The target is UPF0235 protein SAMN05428979_3401, from Alphaproteobacteria.

Target sequence: MNARSPRPFEQVAGGGLRLRVRVTPKAAHDRVDGVVTRDDGLCVLKLRVRAVPDKGAANRAVIAFVARLLGLPKRDVRLVSGAAARVKLLELDADAQELAARLCSICDRAG

Starting nanobody, numbered sequentially along the chain: QVQLQESGGGLVQAGGSLRLSCAASGTIVSIHNMGWYRQAPGKEREFVATILPDGRTFYADSVKGRFTISRDNAKNTVYLQMNSLKPEDTAVYYCAVRIGGGRSGYYWGQGTQVTVSS

Here is the predicted structure of the unmutated complex.
């Protein structure tokens, strides 16, 4: 865990990262809306996706968008919880330090 | 077969500059995520910089503002310009390419030594 302000991601055993996102579907464009820290201290990256909120379309769009943001193949972005929820937990399968640097850049730019 | 050959390392005084090169064969640098990592004695390898096929670049906080990653597609080569060098930058620097999926998809060069004297 980073010693700075909470980030929407954390390193997992085995070297990847888990990323928390909050998703707004039916947007005009896929977009990063920023980072929010909730009252309980949980930090999420806010995203918009064009997909409608049904039959896994939003989940597939989130996976594709995060893969594009980070320059990863879609297979390296996996939904691990929150399939039916606005807040989703994604697991990212690449070097954790490299992913953290990319995510910090994206989060700082959005915020 | 993928091969990455680093060059440009050496001894430099603090405050100085070096440019590292990574010549690639068996792969095309412009279509893969390319990166630089470093490893100092007794420490784990750490991430330094990456350049994506679309040209976006990302840096470790410790080198931001001092190091610049770039590539020359015609020469199939990636560079790391290192300015304002500090003794803490002393390490073996490795070029890496990510071809396969996941954490096992990285290929590594042999490394080049950078030594920064105070």
């Amino acid at each position: 865990m980073n010693a700075r302000s909470p980030r929407p991601f954390e390193q997992v055993a085995g070297g990847g990262l888990r990323l928390r996102v909050r998703v707004t579907p039916k947007a005009a464009h896929d977009r990063v809306d920023g980072v929010v820290t909730r009252d309980d201290g949980l930090c999420v990256l806010k995203l918009r996706v064009r997909a409608v909120p049904d039959k896994g379309a939003a989940n597939r769009a989130v996976i594709a968008f995060v893969a594009r943001l980070l320059g990863l193949p879609k297979r390296d972005v996996r939904l691990v919880s929150g399939a039916a929820a606005r807040v989703k937990l994604l697991e990212l399968d690449a070097d954790a330090q490299e992913l953290a640097a990319r995510l910090c850049s994206i989060c700082d730019r959005a915020g | 077969q993928v091969q990455l050959q680093e060059s440009g390392g050496g001894l430099v005084q603090a405050g100085g500059s070096l440019r590292l090169s990574c010549a690639a064969s068996g792969t095309i640098v412009s279509i893969h995520n390319m990166g630089w990592y470093r490893q100092a004695p007794g420490k784990e390898r750490e991430f330094v910089a990456t350049i994506l096929p679309d040209g976006r670049t990302f840096y470790a906080d410790s080198v931001k503002g001092r190091f610049t990653i770039s590539r020359d597609n015609a020469k199939n080569t990636v560079y790391l310009q290192m300015n304002s060098l500090k003794p803490e930058d002393t390490a073996v620097y490795y070029c890496a390419v990510r071809i396969g999926g996941g954490r096992s998809g990285y290929y590594w060069g042999q490394g080049t030594q950078v030594t920064v004297s105070s």

All structures and binding outcomes here are computed predictions, and none comes from an experiment.

Step 1 concerns Leu52Asn/Arg56Gln/Arg98Val in the binder: predicted binding holds, and the starting design remains the reference, the best so far. Binder Arg56 gives up hydrogen bonds to the backbone of target Arg68 and Leu69, and Arg98 its salt bridge to target Asp76. Binder Asn52 and Thr50 now hydrogen-bond to target Arg102, which may offset the losses.

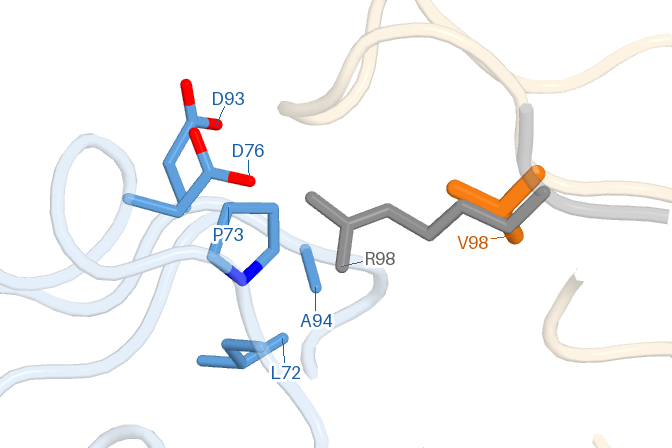
Arg98Val near target Asp76, Asp93 and Ala94, with the old side chain gray, the new one orange and target residues blue. Only one of the repeated predictions is pictured each time, with dashes for its possible hydrogen bonds; the text goes by what most predictions agree on, which may be fewer bonds.

In step 2, modelling Arg56Gly/Gly101Val suggests much poorer binding. Glycine has no side chain to reach the target backbone at Arg68 and Leu69, and the binder's Arg45 loses its backbone hydrogen bond to target Gln97. The new Val101 rests against target Arg75. Either change could carry the cost.

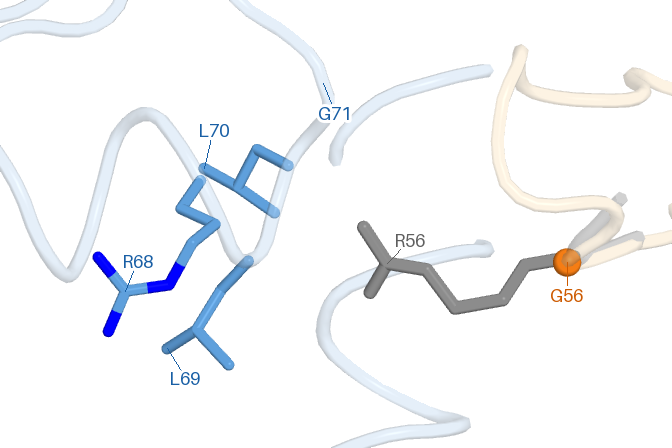
Arg56Gly beside target Arg68, Leu69, Leu70 and Gly71.

Step 3, Arg56His, is a predicted loss for binding. The hydrogen bonds to target Arg68 and Leu69 disappear and nothing replaces them. Histidine is probably too short to reach the backbone carbonyls at this helix end.

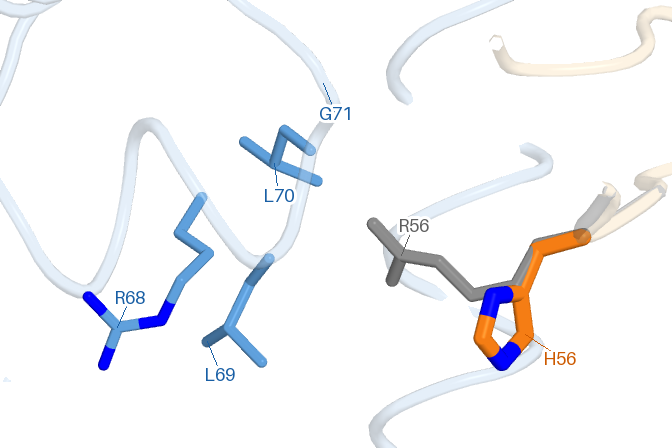
Arg56His with the target stretch from Arg68 to Gly71.

If Asn33Gln/Phe58Asn/Arg98Glu, step 4, is tested, it is expected to fall far behind the reference. The variant cannot be placed reliably on the target, so its contacts are unknown. Glutamate would put a negative charge where arginine pairs with target Asp76, but the other changes alter residues that meet target Gly71, Arg102 and Ser105, and the cause stays open.

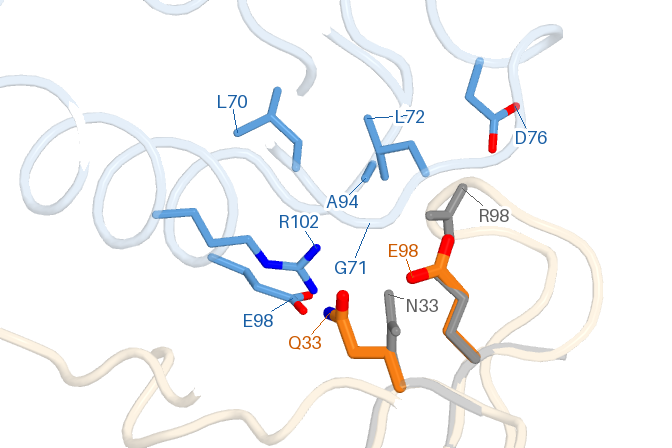
Arg98Glu and Asn33Gln laid onto the earlier design's pose, near target Gly71, Asp76 and Glu98.

The binder bearing Gly101Arg/Tyr106Trp, step 5, is predicted to engage the target far less tightly than the reference. Binder Arg101 sits against target Arg75, bringing like charges together. Trp106 touches target Glu98 but lacks the tyrosine's hydrogen bonds to that residue and to the backbone of target Asp95. Both effects plausibly hurt.

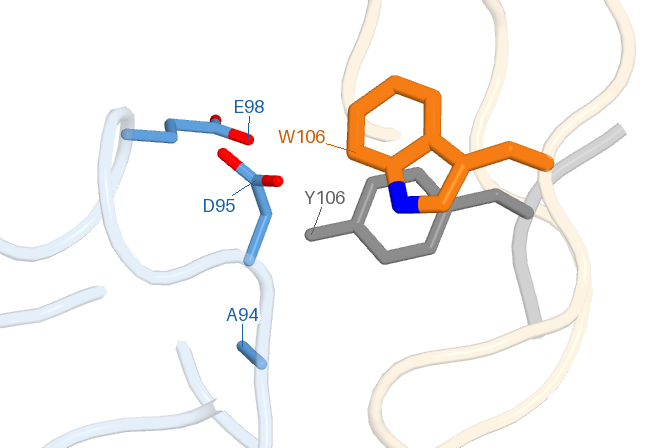
Tyr106Trp next to target Ala94, Asp95 and Glu98.

Step 6 examines Arg56Tyr: computed binding worsens. The tyrosine leaves the target's Arg68 and Leu69 backbone and hydrogen-bonds to its Arg102 and Ser105, while binder Phe58 shifts from target Ser105 toward Glu98 and Ala101. The new contacts apparently do not repay those given up.

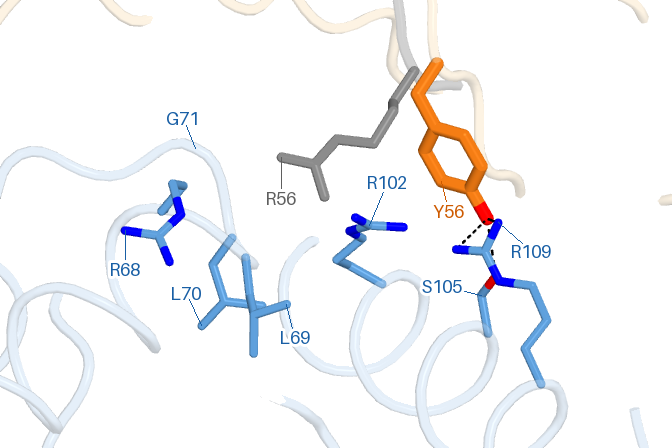
Arg56Tyr among target Arg68, Leu69, Arg102 and Ser105.

Modelling Arg103Gly in step 7 suggests poorer binding. In the reference, this CDR3 arginine forms a salt bridge with target Asp93, hydrogen-bonds to the backbone of target Gly14 and lies along the target's Gly15, Gly16 and Ala94. Glycine only grazes Asp93. The cost may come from lost contact surface or a more flexible loop.

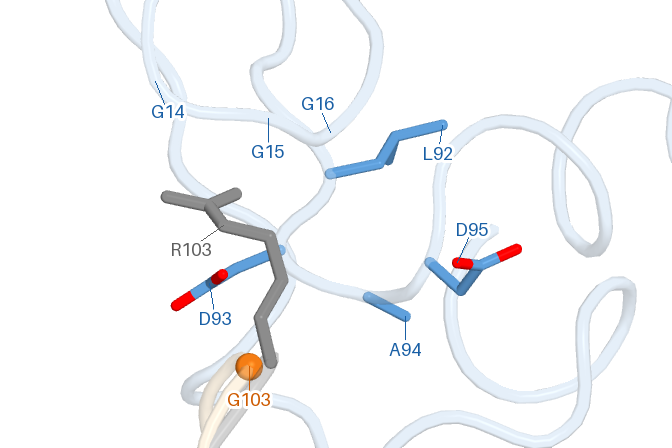
Arg103Gly with target Gly14 to Gly16 and Leu92 to Asp95.

Step 8, Phe58Ile/Arg103Tyr, is a large loss for predicted binding. Binder Ile58 keeps contact with target Arg102 and trades target Ser105 for Ala101. Tyr103 only brushes target Gly14 and Asp93, perhaps because a rigid ring cannot follow the arginine's path. The two contributions are not separated.

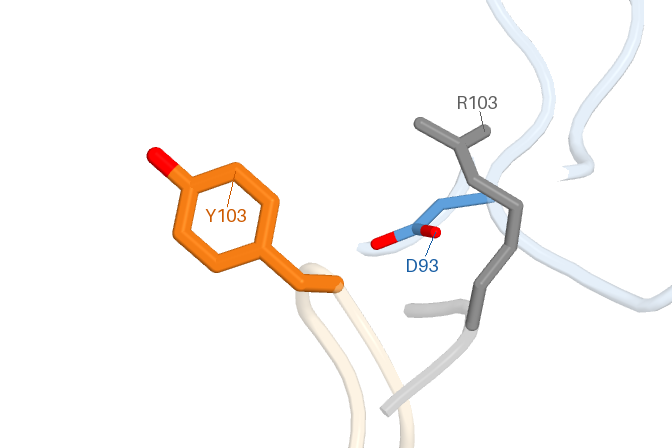
Arg103Tyr near target Asp93, with the old binder laid onto the new pose.

Step 9, Leu52Met/Phe58Ile/Tyr106Lys, is expected to trail far behind the reference if tested. No dependable bound arrangement emerges, so there are no new contacts to interpret. The changes remove the aromatic rings that rest on target Arg102 and Asp95, which may leave too little to hold the binder in place.

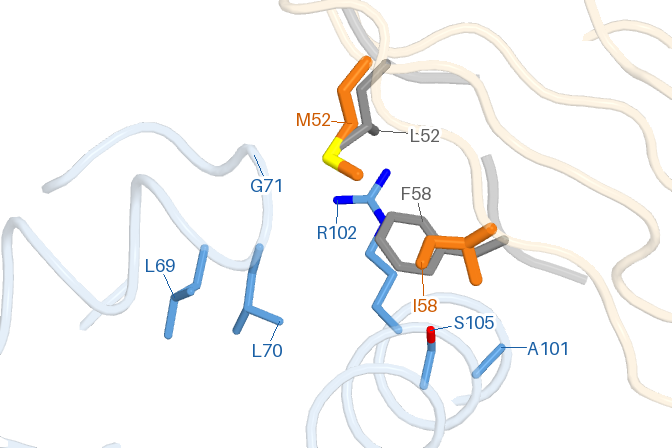
Phe58Ile and Leu52Met with target Leu70, Gly71, Arg102 and Ser105.

With Tyr59Trp/Gly101Ser/Tyr106Ile, step 10, the modelled binder holds the target less tightly than the reference does. Binder Ser101 gains hydrogen bonds to target Arg75 and Asp76, and position 59 stays at the fringe. Ile106 makes none of the tyrosine's contacts with target Asp95 and Glu98, the likeliest source of the decline.

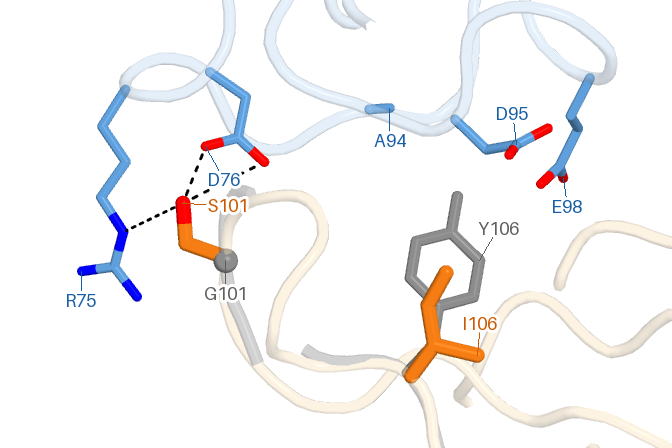
Gly101Ser and Tyr106Ile near target Arg75, Asp76, Asp95 and Glu98.

Step 11 concerns Tyr59Ile/Arg103His/Tyr106Lys: predicted binding worsens sharply. Lys106 forms a salt bridge with target Glu98 but loses the hold on target Asp95, and His103 only skims target Asp93 and Ala94. Binder Tyr37 and Thr50 also lose contacts with Asp95 and Glu98, respectively. A new charge pair seems insufficient to replace this network.

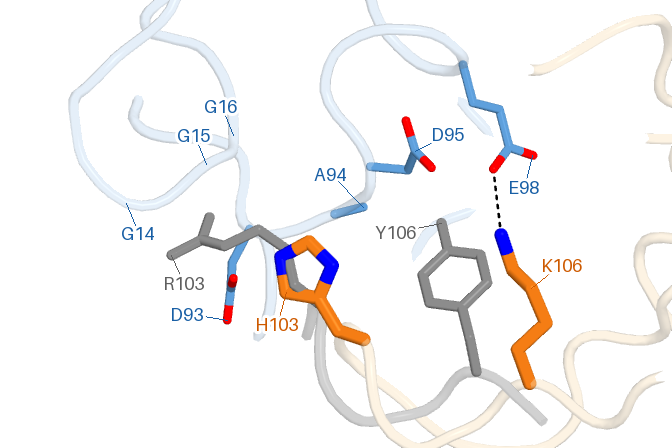
Arg103His and Tyr106Lys with target Gly14, Asp93, Asp95 and Glu98.

In step 12, the calculation for Thr50Arg/Phe58Glu suggests much poorer binding. It gives no trustworthy placement, so any explanation is tentative. Arginine may be too bulky for the spot where binder Thr50 hydrogen-bonds to target Glu98, and glutamate removes the ring lying against target Arg102, although both new charges look complementary.

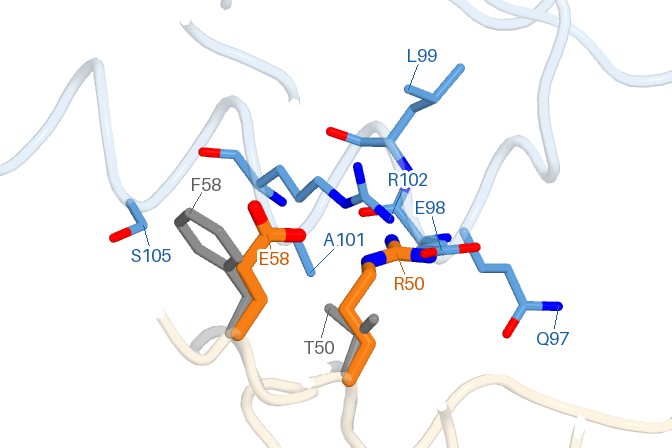
Thr50Arg and Phe58Glu laid onto the earlier design's pose, near target Glu98, Arg102 and Ser105.

Step 13, Arg103Met, is predicted to be binding-neutral and is not carried forward. Methionine gives up the salt bridge to target Asp93 and the hydrogen bond to target Gly14, settling against the target's Ala94 and Asp95. Set beside the glycine result, this suggests that position 103 needs a side chain that packs well more than it needs a charge.

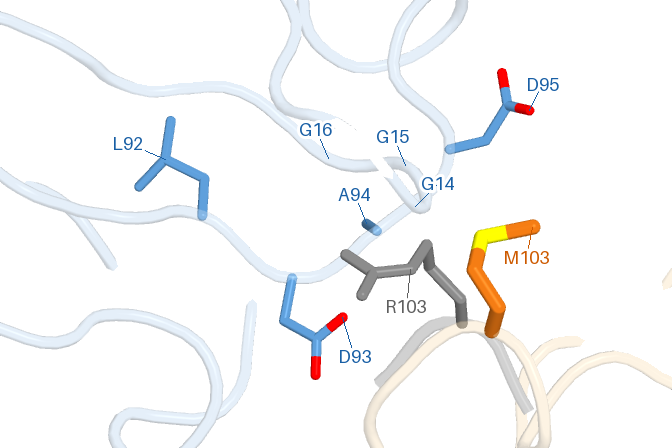
Arg103Met beside target Gly14, Asp93, Ala94 and Asp95.

If tested, Arg56Trp/Arg98Tyr/Arg103Thr, step 14, is expected to come out behind the reference. Binder Tyr98 hydrogen-bonds to the target's Asp76 and Asp93 backbone and leans on its Leu72 and Ala94. However, Trp56 finds no lasting partner and Thr103 hardly reaches target Gly14, losses that resemble those of steps 3 and 7.

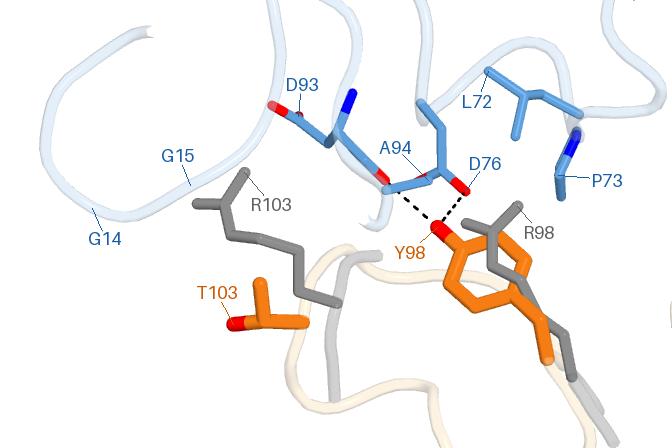
Arg103Thr and Arg98Tyr with target Gly14, Leu72, Asp76 and Asp93.

The binder bearing Arg98Asn, step 15, is predicted to engage the target more tightly and becomes the reference. Asn98 only brushes target Leu72 and Ala94, and the salt bridges from binder positions 98 and 103 to target Asp76 and Asp93 are gone. In exchange, the backbone of binder Gly101 hydrogen-bonds to Asp76, and binder Tyr106 gains contact with Ala94. A smaller residue may let CDR3 settle better, though the same gains appear in step 14 and so are only a partial explanation.

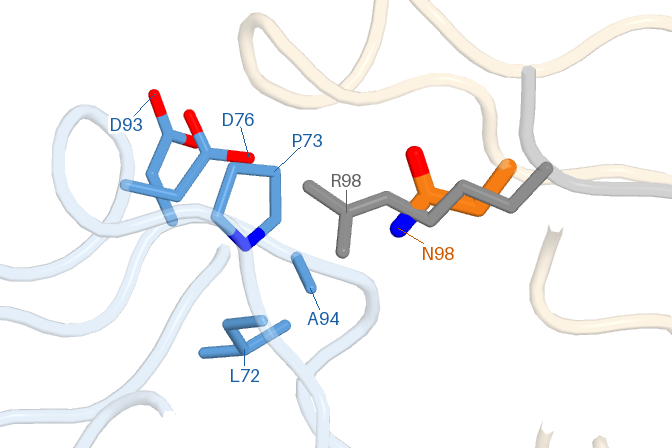
Arg98Asn near target Leu72, Asp76, Asp93 and Ala94.

Step 16 examines Arg56His/Phe58Asn on top of Asn98: predicted binding improves, and both changes join the reference. His56 lies against target Arg102 in place of arginine's backbone hydrogen bonds, and Asn58 meets target Ala101 and Arg102. Binder Asn33 moves its hydrogen bond from the target's Gly71 backbone to Leu70 and gains one to target Glu98, as binder Thr50 loses its own. Arg56His alone is a loss in step 3, so its effect seems to depend on Asn58, Asn98 or both.

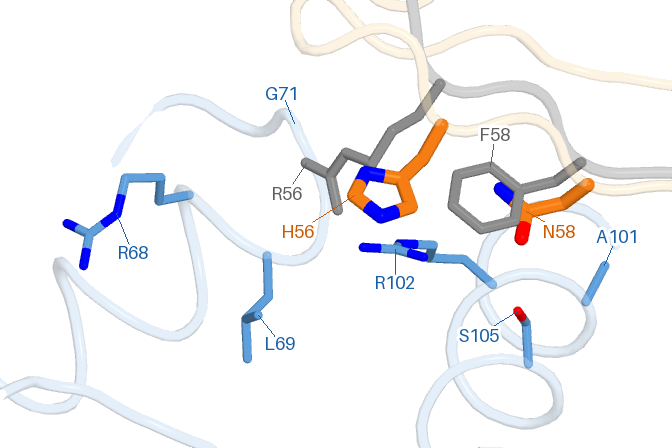
Phe58Asn and Arg56His with target Arg68, Leu69, Ala101 and Arg102.

Modelling Ile28Thr in step 17 suggests unchanged binding, and the reference keeps isoleucine. Neither side chain at this CDR1 position makes a lasting contact with the target, which fits the lack of effect.

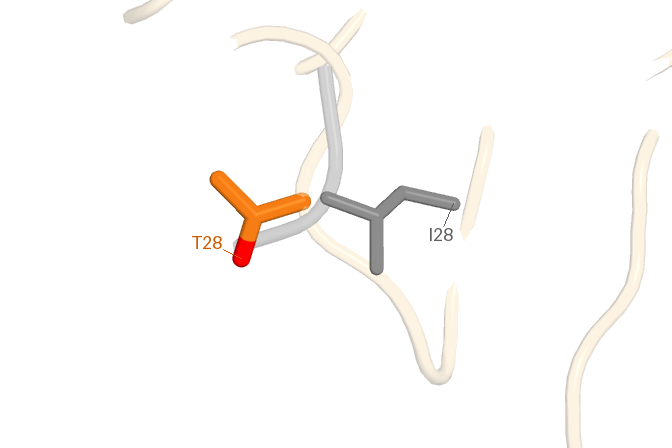
Ile28Thr, with no target residue close enough to be drawn.

Step 18, Gly102Asn/Tyr106Met, is a large predicted loss for binding. The complex is too uncertain for contacts to be read. Methionine lacks the ring and hydroxyl of a tyrosine that engages target Ala94, Asp95 and Glu98, and replacing binder Gly102 may also restrict the shape of the loop.

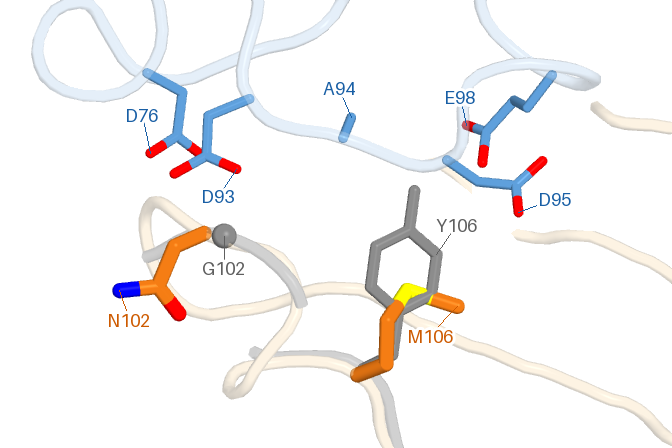
Tyr106Met and Gly102Asn laid onto the earlier design's pose, near target Asp76, Asp95 and Glu98.

If Thr50Asn/Arg103Met/Ser104Lys, step 19, is tested, it is expected to come out ahead of the reference, and all three changes are kept. Binder Asn50 hydrogen-bonds to target Glu98, which threonine now merely touches, while binder Asn33 loses its bond there. Met103 exchanges a hydrogen bond to target Gly14 for packing against target Asp95. Lys104, like the serine, has no stable contact, though it preserves the loop's charge near an acidic surface. No single change can be credited.

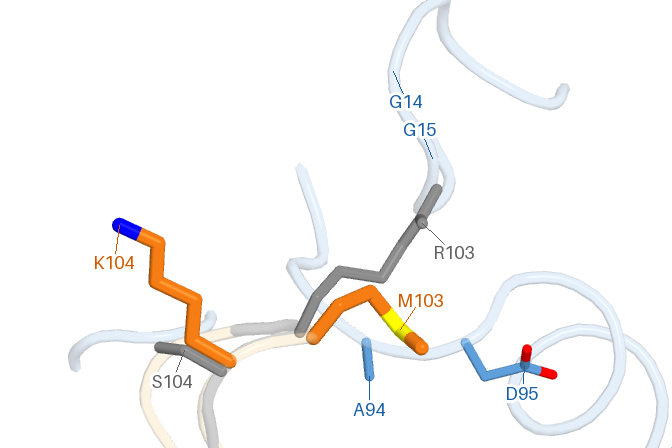
Arg103Met and Ser104Lys with target Gly14, Gly15, Ala94 and Asp95.

The best design overall carries Thr50Asn/Arg56His/Phe58Asn/Arg98Asn/Arg103Met/Ser104Lys. It is predicted to bind far better than the starting nanobody, with a confidently modelled interface.

Final sequence: QVQLQESGGGLVQAGGSLRLSCAASGTIVSIHNMGWYRQAPGKEREFVANILPDGHTNYADSVKGRFTISRDNAKNTVYLQMNSLKPEDTAVYYCAVNIGGGMKGYYWGQGTQVTVSS

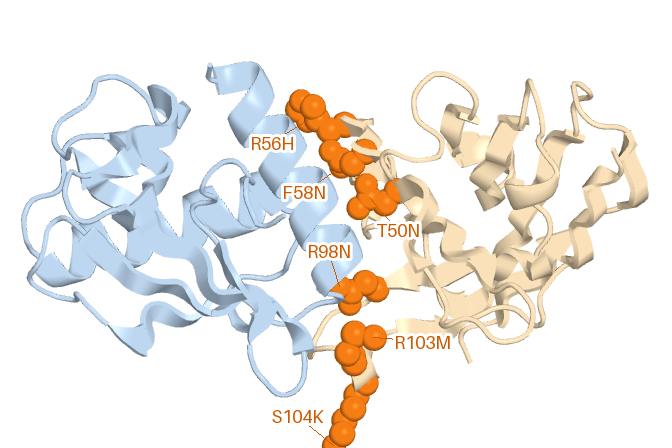
The whole final complex, with the target pale blue, the binder pale orange and side chains that differ from the start as orange spheres.

The predictions favor a binder that surrounds the target stretch from Ala94 to Arg102 with aromatic and neutral polar side chains. Binder Tyr106 and Tyr37 hydrogen-bond to target Asp95 and Glu98, binder Asn50 adds a bond to Glu98, and binder Phe47 covers target Gln97, Glu98 and Ala101. Every variant that replaces Tyr106 fares worse, although always alongside other changes, and Tyr37 and Phe47 are never varied.

Around this core, the models favor binder His56 and Asn58 together against target Arg102, with binder Leu52 and Asn33 at target Leu70 and Gly71. In CDR3 they prefer asparagine to arginine at 98, retain a Gly101 whose backbone reaches target Asp76, and favor a long, flexible side chain such as methionine or arginine at 103.

They argue against stripping the side chain from binder position 103, replacing Arg56 on its own in the starting design and, less certainly, placing a positive charge beside target Arg75. Adding charges simply to match those on the target brings no predicted gain in the combinations tried, and the final modelled interface relies on hydrogen bonds and packing without a salt bridge.